Designing a nanobody against S-adenosyl-L-methionine hydrolase

The target is an S-adenosyl-L-methionine hydrolase from Colwellvirinae, or possibly one domain of it. The binder is a 119-residue nanobody.

Target sequence: MKATIIFASAFRATNTEVENAHNSIIASQKLGALVNAPVQTCVGSWKEEGEEKASTELTFVAPVALKNIQAVADLFIKEYNQDAVLAVNPVDMSAHLINSDGSIVEIGTFQTISEEEAKASECYTYWQGKYWLAK

Starting nanobody: QVQLQESGGGLVQAGGSLRLSCAASGYINEDFALAWYRQAPGKEREFVAAITWEGEPYYADSVKGRFTISRDNAKNTVYLQMNSLKPEDTAVYYCAARNTEVLNFELYWGQGTQVTVSS

Co-folded model of the target and the binder:
Amino acid sequence: MKATIIFASAFRATNTEVENAHNSIIASQKLGALVNAPVQTCVGSWKEEGEEKASTELTFVAPVALKNIQAVADLFIKEYNQDAVLAVNPVDMSAHLINSDGSIVEIGTFQTISEEEAKASECYTYWQGKYWLAK
Amino acid sequence: QVQLQESGGGLVQAGGSLRLSCAASGYINEDFALAWYRQAPGKEREFVAAITWEGEPYYADSVKGRFTISRDNAKNTVYLQMNSLKPEDTAVYYCAARNTEVLNFELYWGQGTQVTVSS
């Protein structure tokens, strides 16, 4: 596999809207420089560590060469204090979380789900007109 | 455009072997992974195996050690050698292709070939 697809956000539930917008602008520029490729955006719904409910966030999507995966993960986890980034292998659609504690956890297969299932789960990605979840 | 045509399905007894083939036509290059999926009646289509242009294979846990995926890039053909077959392997097997270098997870699909494993 030449690249993995990274999904990541610079949002924090504890930040103001202005902070989240500013962080997202800067993170987009840094991510683009790291991957030397166009970066897409989508909507993520994620439950942050210590929060009772998931929040909706601007999410970046990029193909990341294997050699750059750790640098991209560090950008979001260390500089933007994220709990994890999502890594999807486009060959078999396997999904892993790269967590802030350094663990890498397989979370299933990244696949489309119905809108009803997405809203019930509160944890999903809305991308390219479809709802996605690893399960 | 990529078009995929499977062959080699059939009826086989448990413990037996079968080899599936899938011929790809259209543009297939080093950016494309080729794969096999399967769908049993009343179930969702599930991943079986995939292989990169460089020959790196990926397998679902349920088939590891029993199935072997391979590809012949000169013929644009992917193969699935299925050994030690079990009744739960009964399904329609679909050949699939994806460009893994673009941000688009859509698959090109073949028409499918039936594999039936009898007890």

Residues are numbered sequentially along each chain, not by an antibody scheme. The site on the target combines strand residues, including Ile5, Gln40, Val61, Pro63, Met93, Phe110, Trp127, Lys130 and Trp132, with the loop residues Met1, Lys2, Pro90, Val91, Asp92 and Gln128. The starting nanobody, which is the first lead, meets the target's Val91 and Asp92 mainly with CDR2 and nearby residues, while CDR3 lies against the strands.

All structures and effects on binding here are computed estimates, and none has been measured.

1. Q: Gain, loss or no change from T100V+F105L in CDR3? A: No real change is predicted, so the starting design remains the current lead. Val100 rests against the target's Pro90 and Val91, as threonine does. Leu105 keeps the phenylalanine's contacts with target Ile5, Met93, Phe110, Trp127 and Trp132 but misses Val88, and binder Ala33 leaves target Val91. In this setting, a smaller hydrophobic side chain seems adequate at 105.

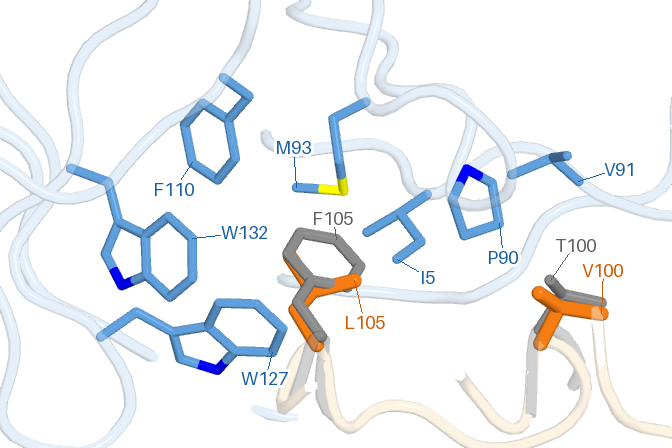
T100V+F105L near target Pro90, Val91, Met93 and Trp127, with old side chains in gray, new ones in orange and target residues in blue. Only one of the repeated predictions is pictured each time, with dashes for its possible hydrogen bonds; the text counts only contacts that most of the models share.

2. Q: Does E54D+T100I, in CDR2 and CDR3, leave binding better or worse than in the current lead? A: Neither; predicted binding is about equal, and the lead stays. Binder Glu54 only grazes target Lys2, and the shorter aspartate has no stable partner. Ile100 still lies on target Pro90 and Val91. The binder also loses Ala33's contact with target Val91 and Glu106's salt bridge to target Lys130, at no evident net cost.

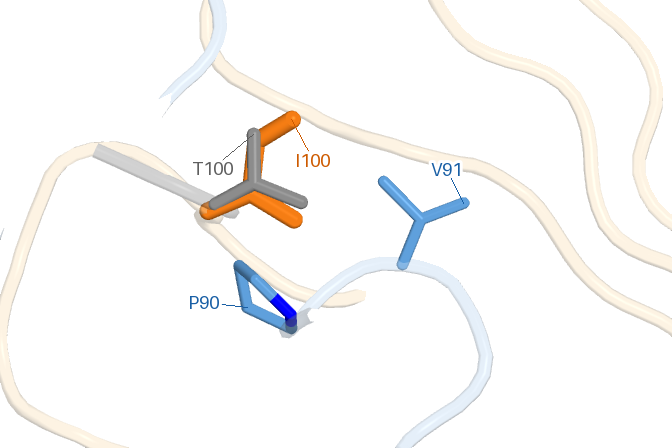
T100I beside target Pro90 and Val91.

3. Q: Is the CDR3 mutant L103Y+N104M a better binder, a worse one, or equivalent? A: A worse one, as modelled, and it is set aside. Leu103 touches target Ile5, Gln40, Val61, Ala62, Pro63 and Trp127, with a backbone hydrogen bond to Gln128. Tyrosine instead lies against target Pro38, Gln40 and Pro63, bonding to the Pro38 backbone. Met104 loses the asparagine's faint contacts with target Trp127 and Gln128, and binder Phe105 leaves target Ile5 and Val88. The tyrosine ring may fit poorly, but either substitution could be responsible.

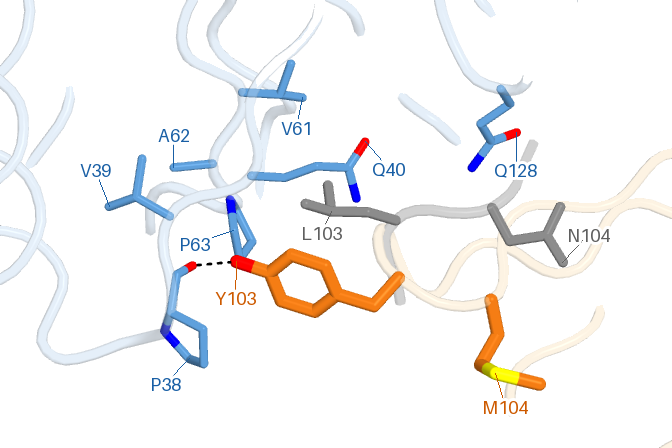
L103Y+N104M with target Pro38, Gln40, Val61, Pro63 and Gln128.

4. Q: Is binding diminished or enhanced in the CDR3 mutant L103D? A: Predicted binding is enhanced, and this becomes the current lead. Aspartate trades the leucine's broad packing for a hydrogen bond to target Gln40. Neighbouring binder Val102 now settles on target Ile5 and Pro63 and bonds through its backbone to Gln40. This arrangement apparently outweighs the loss of Arg98's hydrogen bond to target Pro90 and of Phe105's contacts with target Val88 and Phe110.

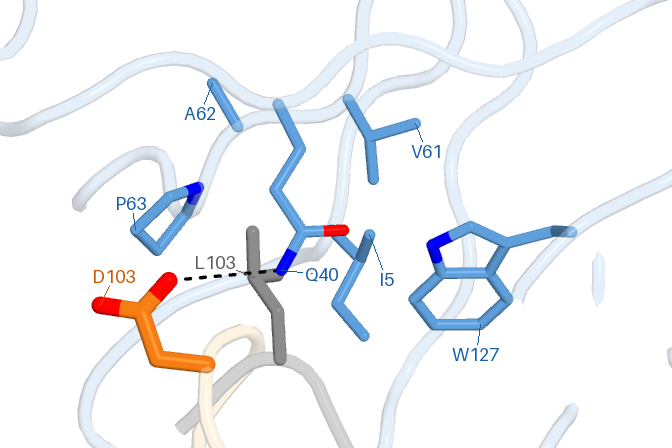
L103D among target Ile5, Gln40, Val61, Pro63 and Trp127.

5. Q: Could you check whether T100V in CDR3 gives the target a stronger or weaker partner than the current lead? A: A far weaker one is predicted, so the lead stands. Thr100 sits on target Pro90 and Val91, but the valine mutant cannot be placed reliably. Valine is similar in shape and lacks the hydroxyl, which may matter to the loop once Asp103 is present. The contacts do not show why.

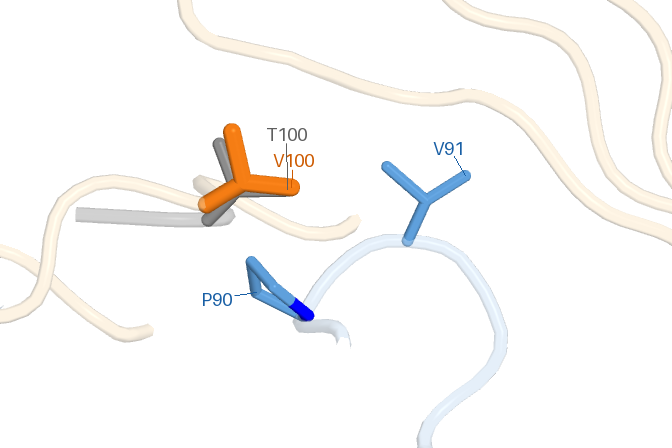
T100V next to target Pro90 and Val91.

6. Q: Gain, loss or no change from E101Q+E106D in CDR3? A: A predicted gain, and both substitutions join L103D in the current lead. Neither position holds a lasting contact with the target before or after, so the contacts offer no explanation. Removing one negative charge and shortening another acidic side chain might alter the loop's electrostatics or shape.

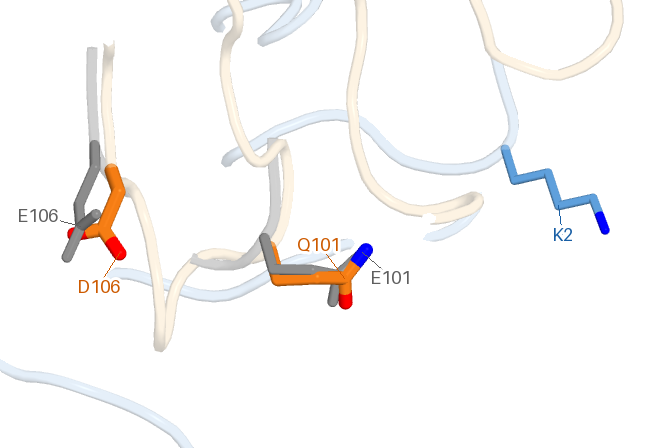
E101Q+E106D shown with target Lys2.

7. Q: Tell me whether F105L in CDR3 leaves binding better or worse than in the current lead. A: Far worse, by prediction, and the lead is unchanged. Phe105 lies against target Ile5, Pro90, Met93 and Trp127, whereas the leucine mutant finds no convincing bound position. This version of the loop may depend on the large ring more than the starting loop does.

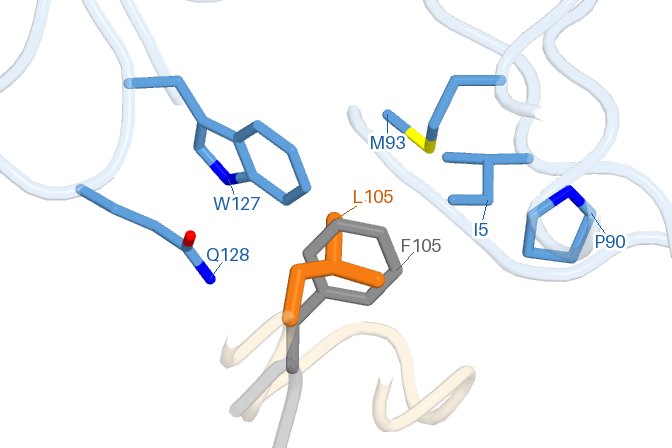
F105L with target Ile5, Pro90, Met93, Trp127 and Gln128.

8. Q: Evaluate V102T+N104D in CDR3: better binder, worse binder, or equivalent? A: A much worse binder is predicted, and it is not kept. Val102 nestles against target Ile5, Gln40 and Pro63, but the more polar threonine only brushes Ile5 and loses the backbone bond to Gln40. Asp104 just reaches target Gln128. The nanobody shifts, restoring Arg98's bond to the backbone of target Pro90 while breaking Glu56's to that of target Met1.

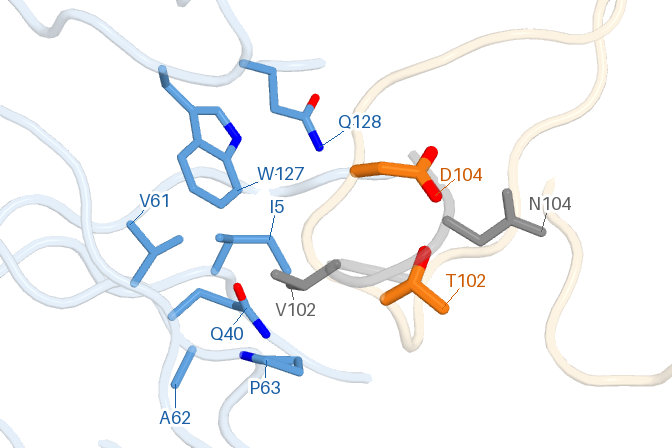
V102T+N104D near target Ile5, Gln40, Pro63 and Gln128.

9. Q: Is binding diminished or enhanced in the CDR3 mutant D103E+N104D+F105L? A: It is greatly diminished in the prediction, so the current lead holds. In the lead, Asp103 lightly touches target Gln40, Asn104 has no regular partner, and Phe105 covers the hydrophobic patch around target Met93 and Trp127. The mutant yields no dependable complex, so the loss cannot be traced to one substitution.

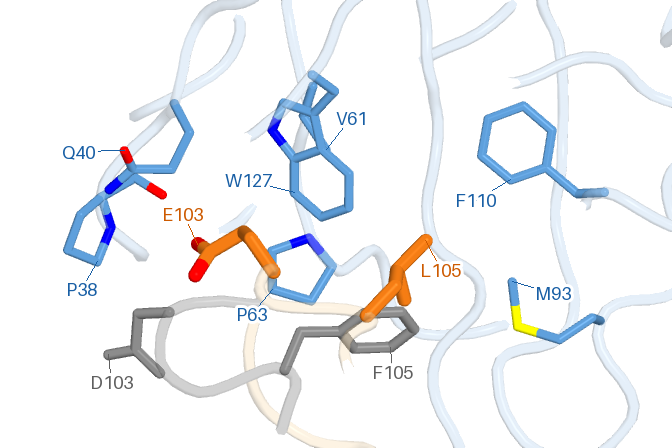
The D103E and F105L substitutions with target Gln40, Val61, Met93, Phe110 and Trp127.

10. Q: Does A50W+Y58V+V102Y, spanning CDR2 and CDR3, give the target a stronger or weaker partner? A: A much weaker one is expected, and it is dropped. In the current lead, Ala50 touches target Val91, Tyr58 covers target Val91 and Asp92, and Val102 meets target Ile5, Gln40 and Pro63. The mutant's placement is uncertain. Large rings could crowd positions 50 and 102, while valine at 58 offers less surface than tyrosine.

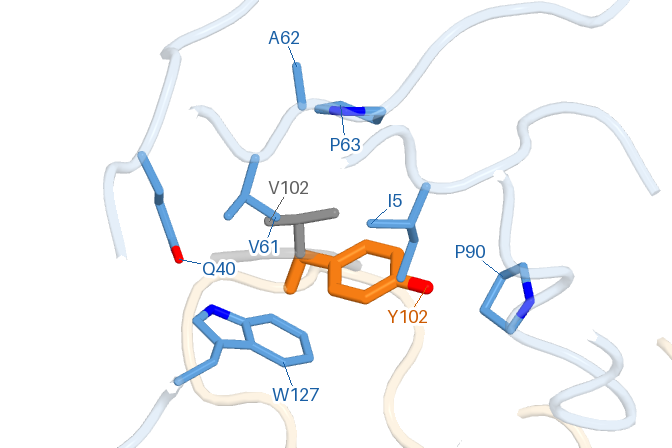
V102Y, laid onto the earlier design's pose, with target Ile5, Gln40 and Pro63.

11. Q: Gain, loss or no change from T100V, now that CDR3 carries E101Q+E106D? A: A large predicted loss, and threonine stays. Thr100 here touches target Pro90, and the valine mutant again has no trustworthy placement. As in mutant 5, the hydroxyl may support the Asp103 form of the loop, though no hydrogen bond from it to the target appears.

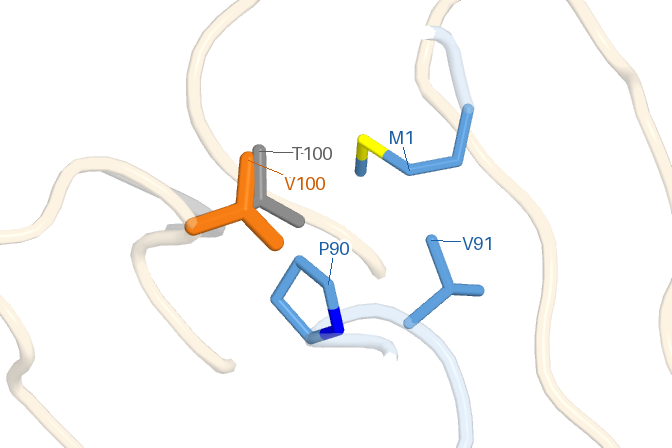
T100V with target Met1, Pro90 and Val91.

12. Q: Does T100V+F105L in CDR3 leave binding better or worse than in the current lead? A: Computed binding is far worse, and the lead remains. The binder's Thr100 and Phe105 both contact target Pro90, with Phe105 also reaching Ile5, Met93 and Trp127. With both replaced, no reliable complex emerges. The same pair is about neutral in mutant 1, so its effect evidently depends on the rest of CDR3.

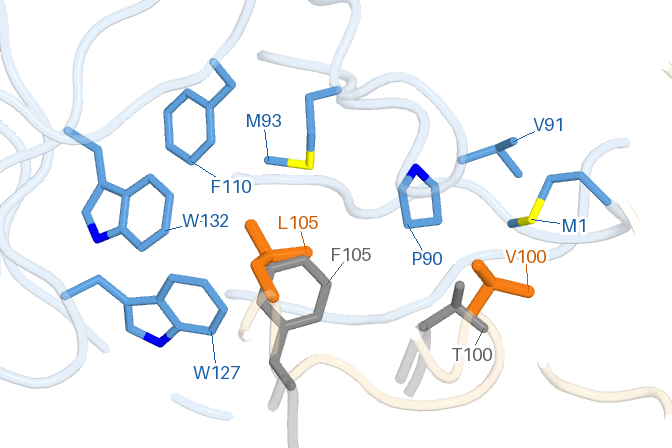
T100V+F105L among target Pro90, Val91, Met93, Phe110 and Trp127.

13. Q: Is V102T alone, in CDR3, a better binder, a worse one, or equivalent? A: A far worse one, as modelled, and the current lead stays. Thr102 only skims target Ile5 and Pro63 and gives up the valine's hold on Gln40. The nanobody shifts: Arg98 gains target Pro90 and Asp103 meets target Val61, but Glu56 loses its bond to target Met1. A hydroxyl probably suits this nonpolar spot less well than a methyl group, which could by itself account for mutant 8.

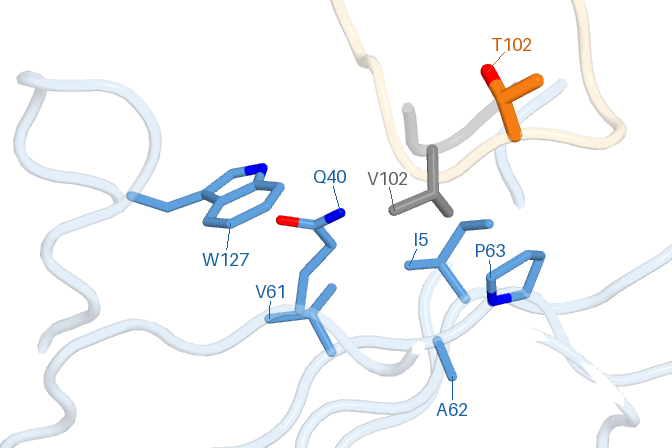
V102T beside target Ile5, Gln40, Val61 and Pro63.

14. Q: Is binding diminished or enhanced in the CDR3 mutant D103E+F105L? A: Predicted binding is sharply diminished, leaving the current lead in place. The longer Glu103 stretches along target Gln40, Val61 and Trp127. Leu105 keeps target Met93 but exchanges Ile5, Pro90 and Trp127 for Phe110 and Trp132. Binder Asp106 gains a salt bridge to target Lys130, while Glu56 loses its bond to target Met1 and Val102 its packing against target Gln40. The new contacts apparently fail to make up for the old.

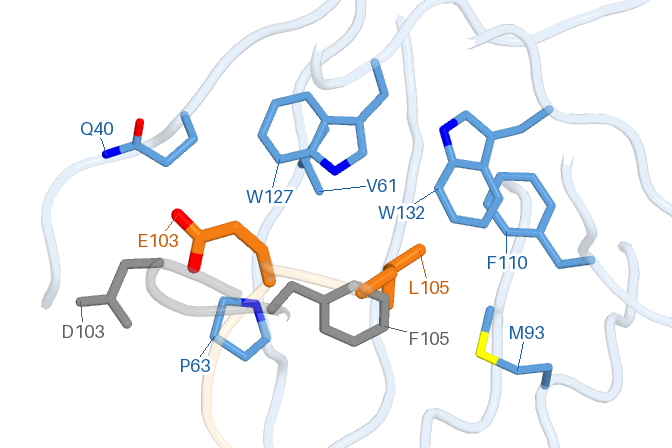
D103E+F105L with target Gln40, Val61, Met93, Phe110, Trp127 and Trp132.

15. Q: Could you check whether V102T+F105L in CDR3 gives the target a stronger or weaker partner? A: A far weaker one is predicted, so the current lead is retained. Thr102 loses the bond to target Gln40 and scarcely meets Ile5 and Pro63. Leu105 sits on target Met93, Phe110 and Trp127, away from Ile5 and Pro90. New hydrogen bonds from Arg98 to target Pro90 and from Asp103 to target Gln40 seem too little to offset the lost packing.

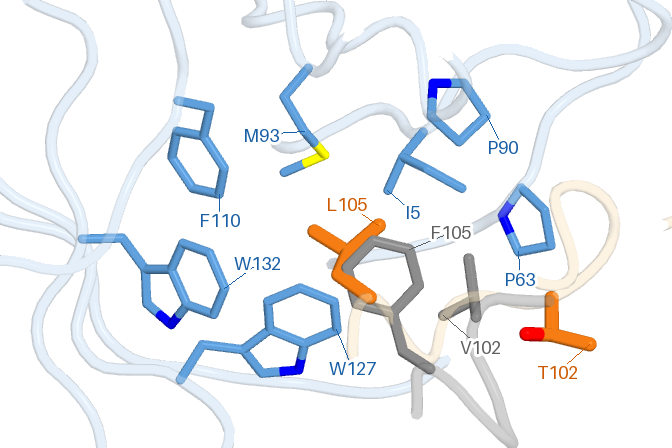
V102T+F105L near target Ile5, Pro63, Pro90, Met93, Phe110 and Trp127.

16. Q: Gain, loss or no change from V102T+D103E+F105L in CDR3? A: A predicted gain, making this the current lead. Thr102 has only glancing contact with target Ile5 and Pro63, but Glu103 lies along target Gln40, Val61 and Trp127 and makes a backbone hydrogen bond to Trp127. Leu105 fits against target Met93, Phe110, Trp127 and Trp132, with a backbone bond to Gln128. Binder Asn104 also bonds to target Gln128, and Arg98 to the backbone of target Pro90. V102T, F105L and both pairs tried from this trio each fare far worse on the same lead, so the substitutions appear to cooperate. Loosening position 102 may let the loop settle against target Trp127 and Gln128.

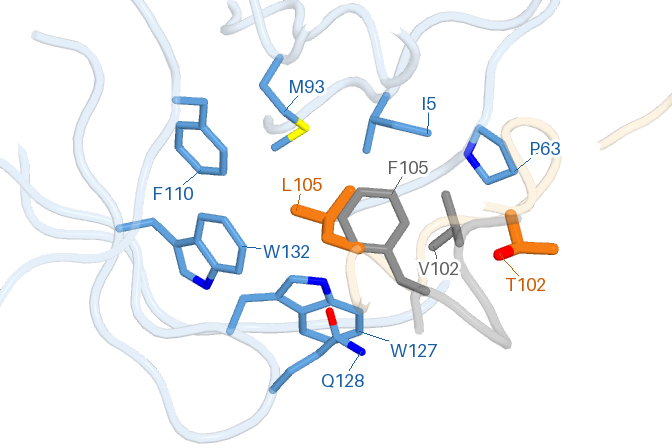
The V102T and F105L substitutions with target Ile5, Pro63, Met93, Trp127, Gln128 and Trp132.

Mutant 16 is the best design overall. It differs from the start by E101Q+V102T+L103E+F105L+E106D and is predicted to bind far better, with a confidently modelled interface.

Final nanobody: QVQLQESGGGLVQAGGSLRLSCAASGYINEDFALAWYRQAPGKEREFVAAITWEGEPYYADSVKGRFTISRDNAKNTVYLQMNSLKPEDTAVYYCAARNTQTENLDLYWGQGTQVTVSS

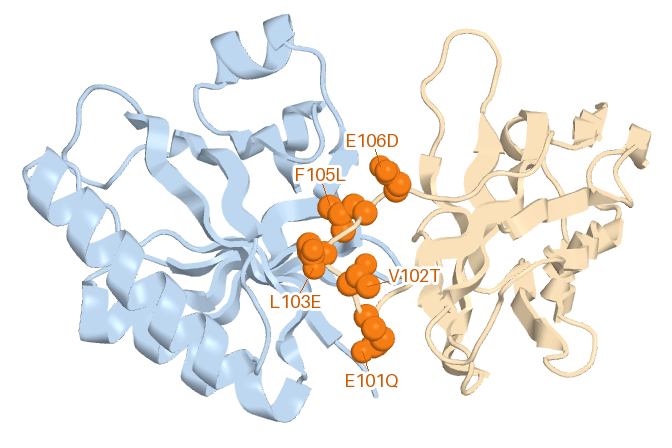
The whole final complex, with the target in pale blue, the binder in pale orange and the side chains that differ from the start as orange spheres.

The predictions favor a binder that surrounds target Val91 and Asp92 with small side chains (Ala33, Ala50, Thr52) and aromatic ones (Phe47, Tyr58), while its Arg98 and Thr100 hold target Pro90. In CDR3 they favor a combination: threonine at 102, a long glutamate at 103 lying across target Gln40, Val61 and Trp127, an asparagine at 104 bonding to target Gln128, and a hydrophobic leucine at 105 against target Met93, Phe110, Trp127 and Trp132. The binder's acidic Glu56 and Asp106 pair with target Lys2 and Lys130, respectively.

With Asp103 in the binder, the predictions disfavor valine at 100, and V102T or F105L without the rest of the trio. Mutants with tyrosine at 102 or 103, a replacement for Asn104, or A50W+Y58V also fare worse, though none of those changes is tested alone. Above all, the predictions favor choosing binder positions 102, 103 and 105 together.